Biochemist: The target is a bacterial dihydroorotate dehydrogenase: MNDPHPLIYKILTPAQWQAFQNDGQFLGAPIDLADGFIHFSAEHQVEETVAKHFAGQGDLILAEVATDSLGEALRWEVSRGGDLFPHLYAPLALKAVVRHTVLPQLETGSHRFPVQW

The starting binder is a nanobody, with each chain numbered sequentially: EVQLLESGGGEVQPGGSLRLSCAASGFTVRDAPMSWYRQAPGKQREWVSTIMKNGAIWYAESVKGRFTISRDNAKNTLYLQMSSLRAEDTAVYYCATVLKYLRGGGDIYEEYWGQGTLVTVKP

Predicted complex (target, then binder):
């Protein structure tokens, strides 16, 4: 019953973050809409997600989301890699975001993470 | 070619009802997320409702209990049934979707929008 992951993470483009703040809620990136749920990462999954799927795409926003505000709409489901990933079957309220940080794109196309995130 | 054609807009009294339609071509509505958005004069476009391909339905808080999204897969058409209409519901209403295209090297996602239908709720 208790979620062993009190925080989960969403990678957003700056345009998505701006729209999220304006709307007060986030429906998902194009892949989330196409799949029917919002994809998140657990803390240990974030860096690989950024490296695999976001390299070369400009600065990013790392949004930190409290899982205890999400209720039964949050499900942990196996992906093709065999690991469990958090999937949200509802819109994400802005109030659920407890912190956000910019991940600057480096000249190599990778992203810089804060040391103490 | 993907096209979305909205219809059903018009003038209505406060408390009235109106049903919007969005005829889709170039893809199957069952296989894509289908959304309604609206834009009031001088305001940013705002999300209204989405029906996901798996049938899950989401509503903006401002329209919950008053608007119902649905689709008719045989007619390839999305609907928005609006009731208990208020002045703040006056807007151009847009139908939208996101389609996934498989390409060598990765998937591409494209947004498609209709041209809109005007709903005016009289004072």
């Amino acid at each position: 019953m208790n979620d062993p992951h009190p925080l989960i993470y969403k990678i957003l483009t700056p345009a998505q973050w701006q729209a999220f703040q304006n709307d007060g809620q986030f429906l998902g990136a194009p892949i989330d809409l196409a799949d029917g749920f919002i994809h998140f990462s657990a803390e240990h999954q974030v860096e690989e997600t950024v490296a695999k799927h976001f390299a070369g795409q400009g600065d990013l926003i790392l949004a930190e989301v409290a899982t205890d505000s999400l209720g039964e709409a949050l499900r942990w489901e196996v992906s093709r890699g065999g690991d469990l990933f958090p999937h949200l079957y509802a819109p994400l309220a802005l109030k659920a975001v407890v912190r956000h940080t910019v991940l600057p794109q480096l000249e190599t196309g990778s992203h810089r993470f804060p040391v103490q995130w | 070619e993907v096209q979305l054609l909205e219809s059903g807009g018009g003038e209505v009294q406060p408390g009235g009802s109106l049903r919007l339609s969005c005829a889709a071509s170039g893809f199957t509505v069952r296989d894509a997320p289908m959304s309604w958005y609206r834009q009031a004069p001088g305001k940013q476009r705002e999300w209204v409702s989405t029906i996901m391909k798996n049938g899950a339905i989401w509503y903006a808080e401002s329209v919950k209990g008053r608007f119902t999204i649905s689709r008719d897969n045989a007619k390839n058409t999305l609907y928005l049934q609006m009731s208990s209409l208020r002045a703040e519901d006056t807007a151009v209403y847009y139908c939208a979707t996101v389609l996934k295209y498989l390409r060598g090297g990765g998937d591409i996602y494209e947004e498609y929008w209709g041209q809109g239908t005007l709903v005016t709720v009289k004072p």

Structural biologist: All the structures and binding effects we discuss are computed predictions, not laboratory measurements.

Biochemist: Does W to I at binder position 58 gain or lose affinity against the template, meaning the best design so far?

Structural biologist: It loses a great deal of predicted affinity, so the template stays. W58, in CDR2, lies against target loop residues L27, Y89, A90 and P91. With isoleucine, no reliable pose emerges, perhaps because a small branched chain cannot replace a flat ring.

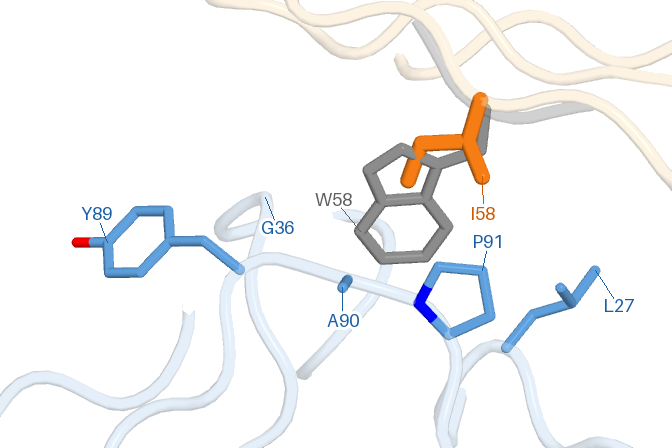
W to I at position 58, laid onto the earlier pose, with the old side chain gray, the new orange, and target L27, Y89, A90 and P91 blue. The close-ups each come from a single predicted structure, whose polar contacts are dashed; the text follows the consensus of the predictions, so the two can differ.

Biochemist: With W to L at position 58, is binding tightened or loosened?

Structural biologist: Greatly loosened, by the look of the prediction, and W58 stays. The binder again has no dependable placement, suggesting that hydrophobicity alone does not satisfy this patch.

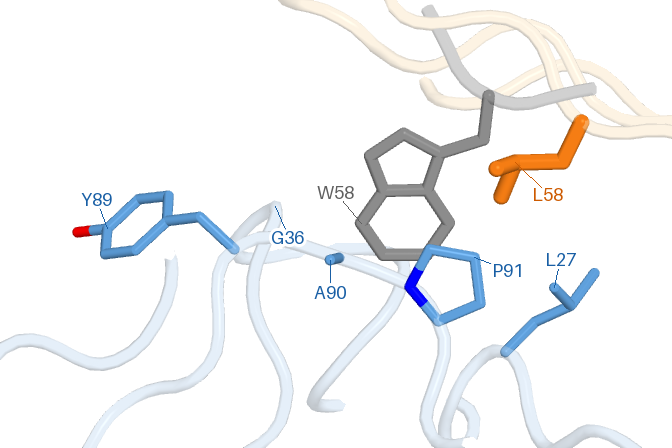
W to L at position 58, beside target L27, Y89, A90 and P91.

Biochemist: Where does P to Y at position 33 land relative to the template?

Structural biologist: Far below it in predicted binding, so it is dropped. The binder's P33, in CDR1, touches L33 and A34 on a target helix. Tyrosine leaves the pose uncertain; its ring may be too large for that space.

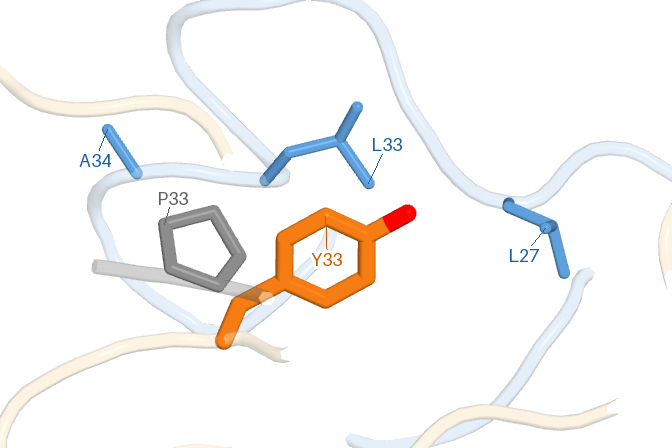
P to Y at position 33, near target L27, L33 and A34.

Biochemist: Does Y to K at position 109 improve binding, or is it a liability?

Structural biologist: It's a severe predicted liability, and we keep Y109. That CDR3 tyrosine covers target P30, I31 and A34, a nonpolar stretch of helix. Lysine yields no convincing complex, plausibly because its charge finds no partner there.

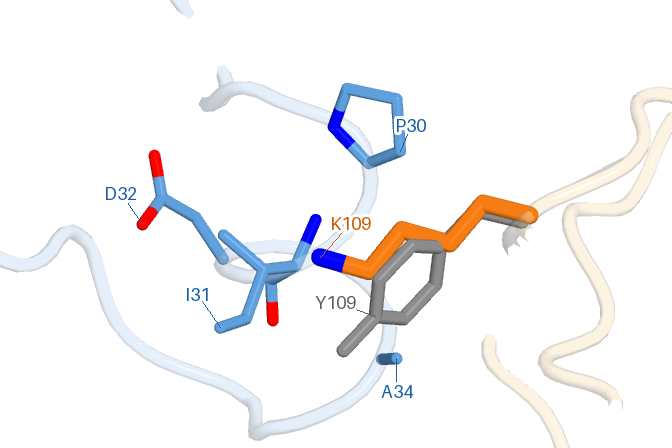
Y to K at position 109, laid onto the earlier pose by target P30, I31 and A34.

Biochemist: After P to I at position 33, does binding go down?

Structural biologist: Yes, predicted binding falls steeply, leaving the template unchanged. Proline's contacts with target L33 and A34 give way to an unsettled pose. Isoleucine branches right next to the backbone, which may fit poorly here.

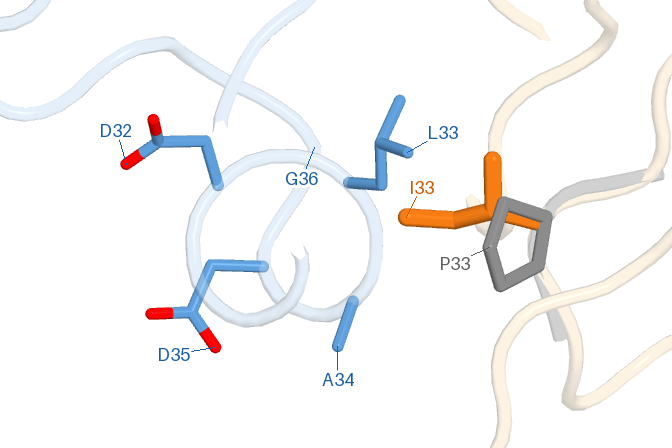
P to I at position 33, laid onto the earlier pose by target L33, A34 and G36.

Biochemist: Does the variant with L to R at position 102 gain or lose affinity?

Structural biologist: Neither; predicted affinity is roughly conserved, and the template stands. Neither side chain makes lasting contact with the target, which probably explains why this CDR3 position tolerates a charge.

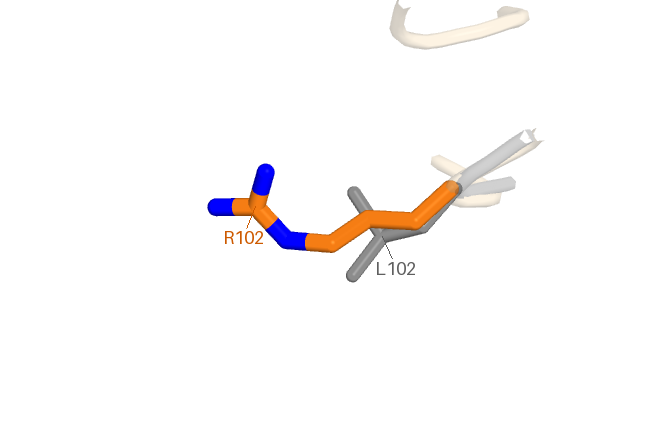
L to R at position 102, with no target residue close enough to draw.

Biochemist: Does Y to L at position 109 tighten or loosen binding?

Structural biologist: Seemingly neither, as modelled, so tyrosine stays. Leucine still meets target P30 and I31 but gives up A34. Meanwhile binder V98 reaches that alanine, and binder K100 touches target I31 and forms a salt bridge with target D35. These gains may offset the smaller side chain.

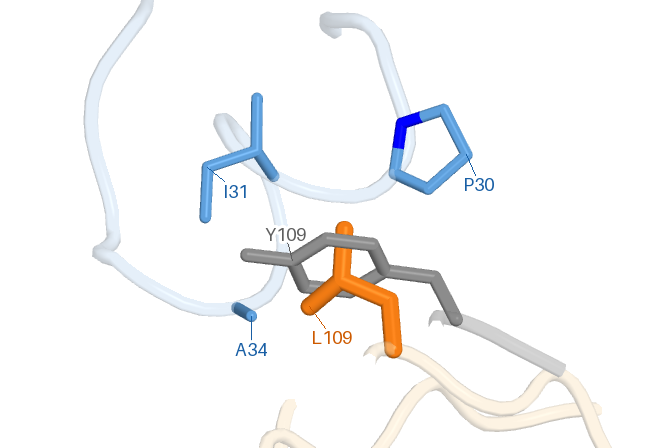
Y to L at position 109, beside target P30, I31 and A34.

Biochemist: Where does M to Y at position 52 land?

Structural biologist: Far below the template in the predictions, so we retain M52. This CDR2 methionine rests against target G36, whereas the tyrosine variant cannot be placed with confidence. A rigid ring may not fit where a flexible chain approaches the target's backbone.

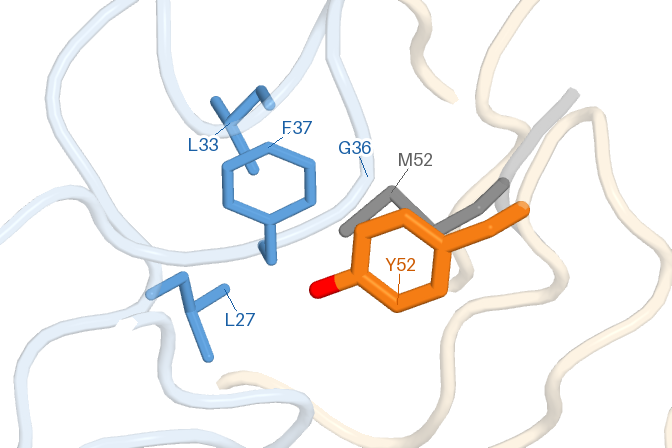
M to Y at position 52, near target L33, G36 and F37.

Biochemist: Is W to R at position 58 an improvement or a liability?

Structural biologist: A major liability for computed binding, and it is discarded. No trustworthy pose remains. Arginine is long, but its charge and flexibility probably suit the surface around target L27 and P91 less than an aromatic ring does.

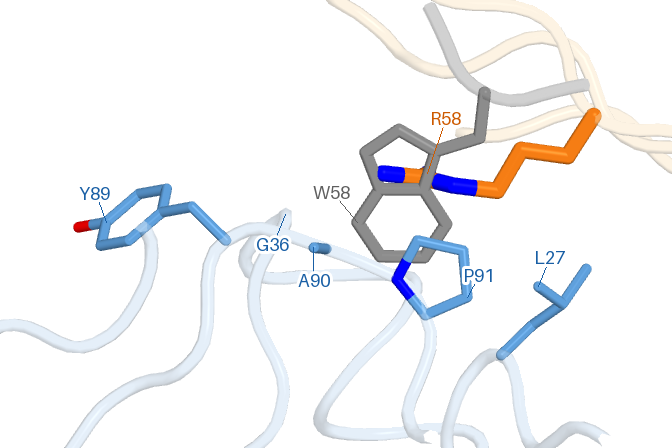
W to R at position 58, beside target L27, Y89, A90 and P91.

Biochemist: Does binding drop after V to W at position 98?

Structural biologist: Yes, it is predicted to drop sharply, so V98 stays. This CDR3 valine nestles against target P30 and L33. Tryptophan leaves the docking unresolved, possibly because its bulk holds the helix away.

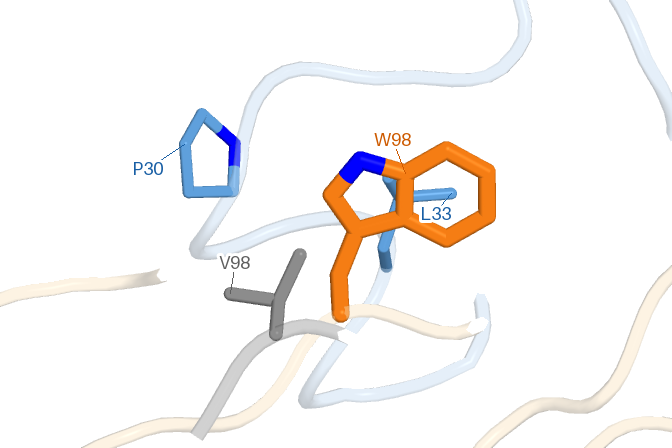
V to W at position 98, beside target P30 and L33.

Biochemist: Tell me whether L to I at position 102 gains or loses affinity.

Structural biologist: Neither; computed affinity is about the same, and leucine remains. The position has no persistent target contact before or after, so its shape seems to matter little.

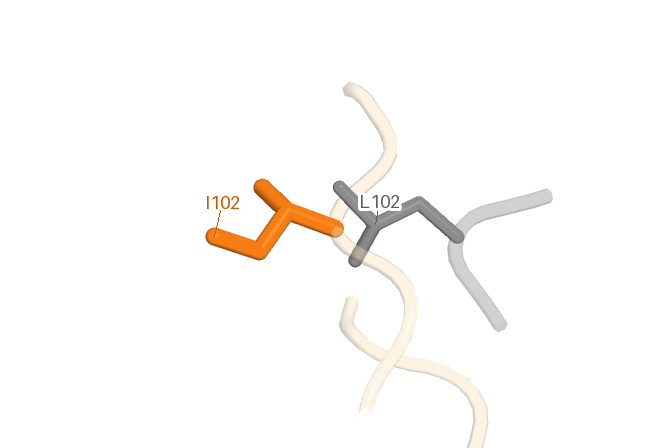
L to I at position 102, with no target residue within drawing range.

Biochemist: With P to L at position 33, is binding tightened or loosened?

Structural biologist: Greatly tightened, the prediction says, and this becomes the template. The binder's new leucine keeps the contact with target L33 and trades target A34 for G36. The pose shifts, bringing binder Y37 against target L27, binder W47 against target P91, and binder M52 against target Y89. Binder K53 loses its hydrogen bond to the target's A34 backbone, and binder W58 leaves target L27.

Leucine branches farther out than isoleucine and is smaller than tyrosine, which may let it settle at the end of the helix. The benefit could come from the whole rearrangement.

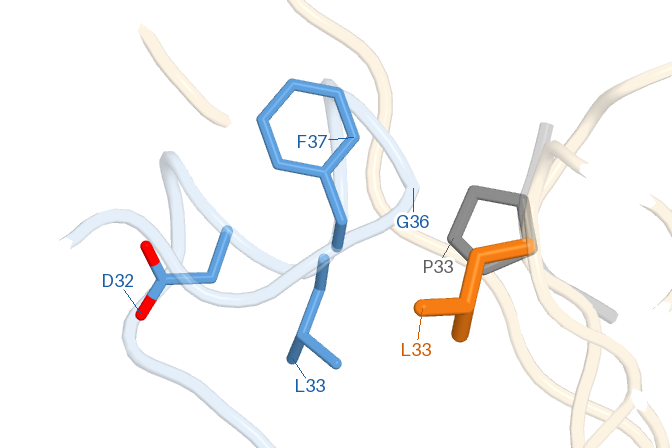
P to L at position 33, with the old binder laid onto the new pose by target L33, G36 and F37.

Biochemist: Where does L to V at position 33 land relative to this template?

Structural biologist: Far below it in modelled binding, so leucine carries forward. Valine touches target A34, D35 and G36 but misses target L33. Binder M52 gains target G36 and loses A90, binder W47 leaves target Q25, and a backbone hydrogen bond between binder K53 and target G36 disappears. As with isoleucine, early branching may seat the loop poorly.

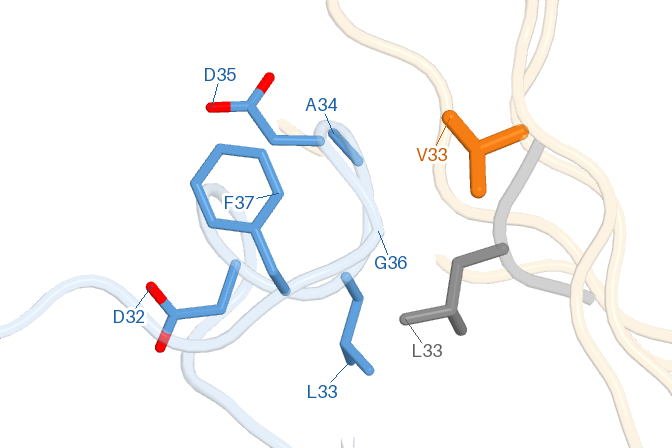
L to V at position 33, beside target L33, A34, D35 and G36.

Biochemist: Does M to V at position 52 help binding or hurt it?

Structural biologist: It hurts predicted binding badly, and methionine stays. M52 now lies along target Y89 and A90, while valine gives no well-defined complex. Since tyrosine also fares poorly, the site may need both reach and flexibility.

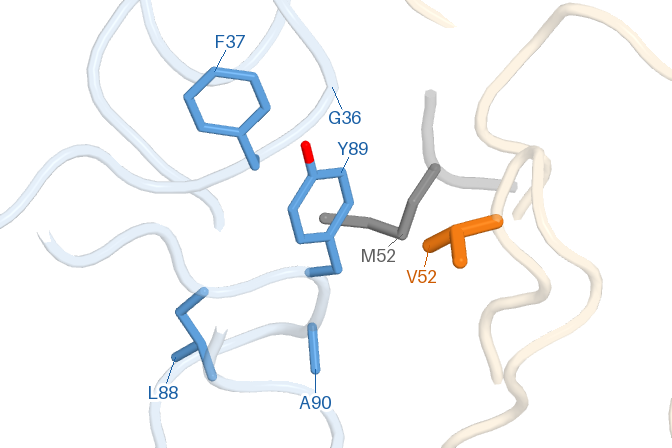
M to V at position 52, near target G36, Y89 and A90.

Biochemist: After D to W at position 107, does binding go down?

Structural biologist: Yes, a long way in the prediction, so D107 stays. This CDR3 aspartate has no consistent target contact, yet replacing it puts the whole pose in doubt. The contacts don't explain this result.

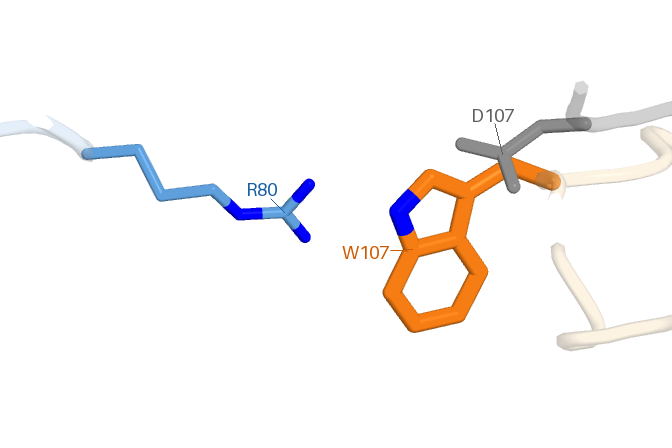
D to W at position 107, near target R80.

Biochemist: Does Y to N at position 109 gain or lose affinity?

Structural biologist: It is expected to lose heavily, and is set aside. Tyrosine still covers target P30, I31 and A34 in the template, but asparagine produces no credible pose. It is probably too small and polar for that surface.

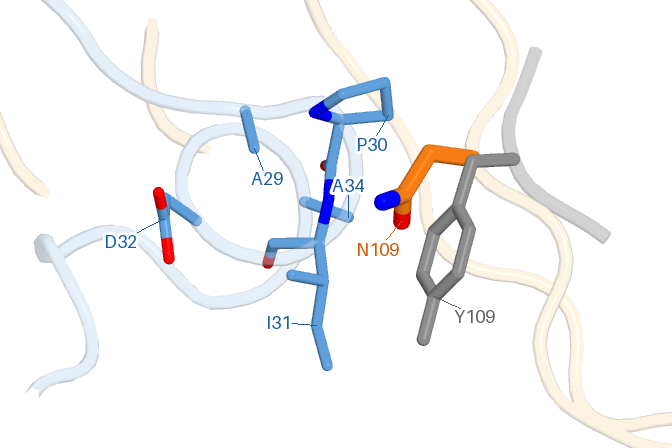
Y to N at position 109, laid onto the earlier pose by target P30, I31 and A34.

Biochemist: On the current template, does Y to K at position 109 tighten or loosen binding?

Structural biologist: It loosens modelled binding drastically again, and tyrosine stays. The placement is unreliable, as before. The target's P30, I31 and A34 appear to prefer a hydrophobic partner with either template.

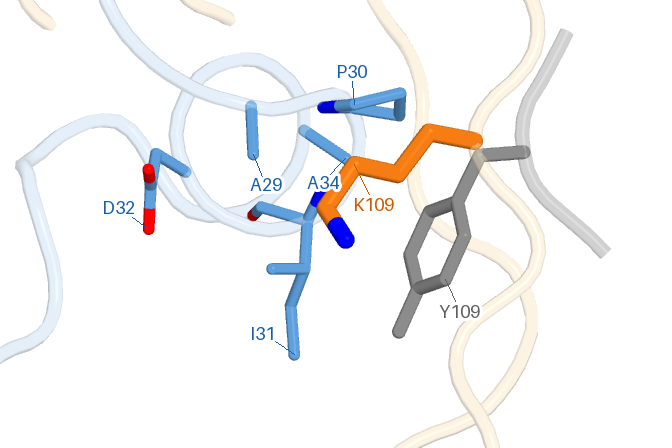
Y to K at position 109, overlaid on the template's pose near target P30, I31 and A34.

Biochemist: Where does T to F at position 50 land?

Structural biologist: Above the template in predicted binding, so it takes over. Threonine at this CDR2 position makes no sustained contact, whereas phenylalanine reaches target L27 and P91. The ring plausibly fills a nonpolar gap between two target loops, outweighing the lost framework contacts of binder Y37 with target L27 and binder W47 with target Q25.

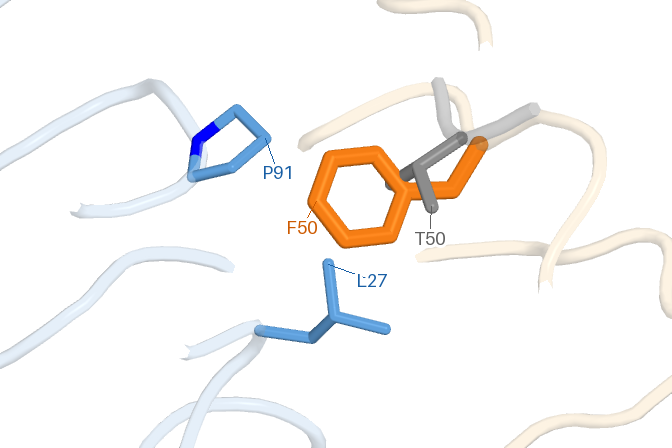
T to F at position 50, beside target L27 and P91.

Biochemist: Does W to H at position 58 improve binding, or is it a liability?

Structural biologist: Neither; it's about neutral in the prediction, and W58 stays. In this template, tryptophan hydrogen-bonds to the backbone of target Y89 and leans on target A90 and P91. Histidine preserves all of that, suggesting that a flat ring able to hydrogen-bond is enough. The other replacements here start from a different template, though, so the comparison is imperfect.

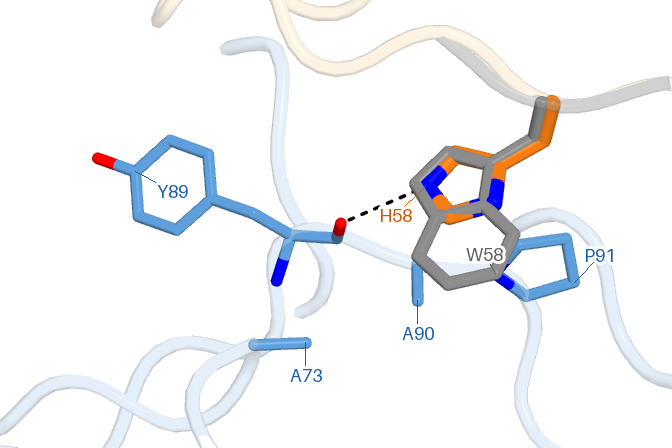
W to H at position 58, beside target Y89, A90 and P91.

Biochemist: Which design comes out best overall?

Structural biologist: The one carrying P to L at position 33 and T to F at position 50. Its predicted binding is far better than the starting design's, and its interface is modelled with confidence.

Its sequence is: EVQLLESGGGEVQPGGSLRLSCAASGFTVRDALMSWYRQAPGKQREWVSFIMKNGAIWYAESVKGRFTISRDNAKNTLYLQMSSLRAEDTAVYYCATVLKYLRGGGDIYEEYWGQGTLVTVKP

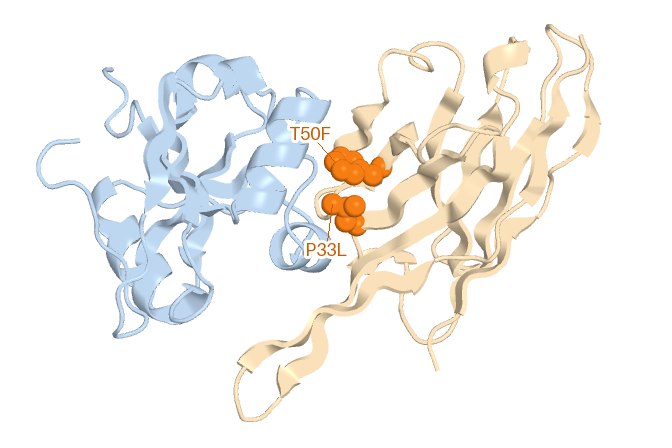
The final complex, with the target pale blue, the binder pale orange and the changed side chains as orange spheres.

Biochemist: So what does this target want from a binder?

Structural biologist: The predictions favor closely fitted, mostly nonpolar side chains over two patches. On the target's helix, they favor leucine at binder position 33 against target L33 and neighboring G36, a compact valine at 98 against target L33 and A34, and tyrosine at 109 over target P30, I31 and A34. Leucine also serves at 109 in the starting design.

On the target's loops, they favor phenylalanine at binder position 50 against target L27 and P91, flexible methionine at 52 along target Y89 and A90, and tryptophan or histidine at 58. Binder W47 and N54 add contacts with target L27 and Y89, respectively. Binder K53 makes a backbone hydrogen bond with target G36, and binder K100 a salt bridge with target D35, though no replacement tests these supporting residues.

They disfavor isoleucine or valine at binder position 33, bulky rings at 33, 52 and 98, valine at 52, aliphatic or arginine replacements at 58, and lysine or asparagine at 109. Positions without contacts also need care: 102 tolerates both of its replacements, but tryptophan at 107 carries a large predicted cost.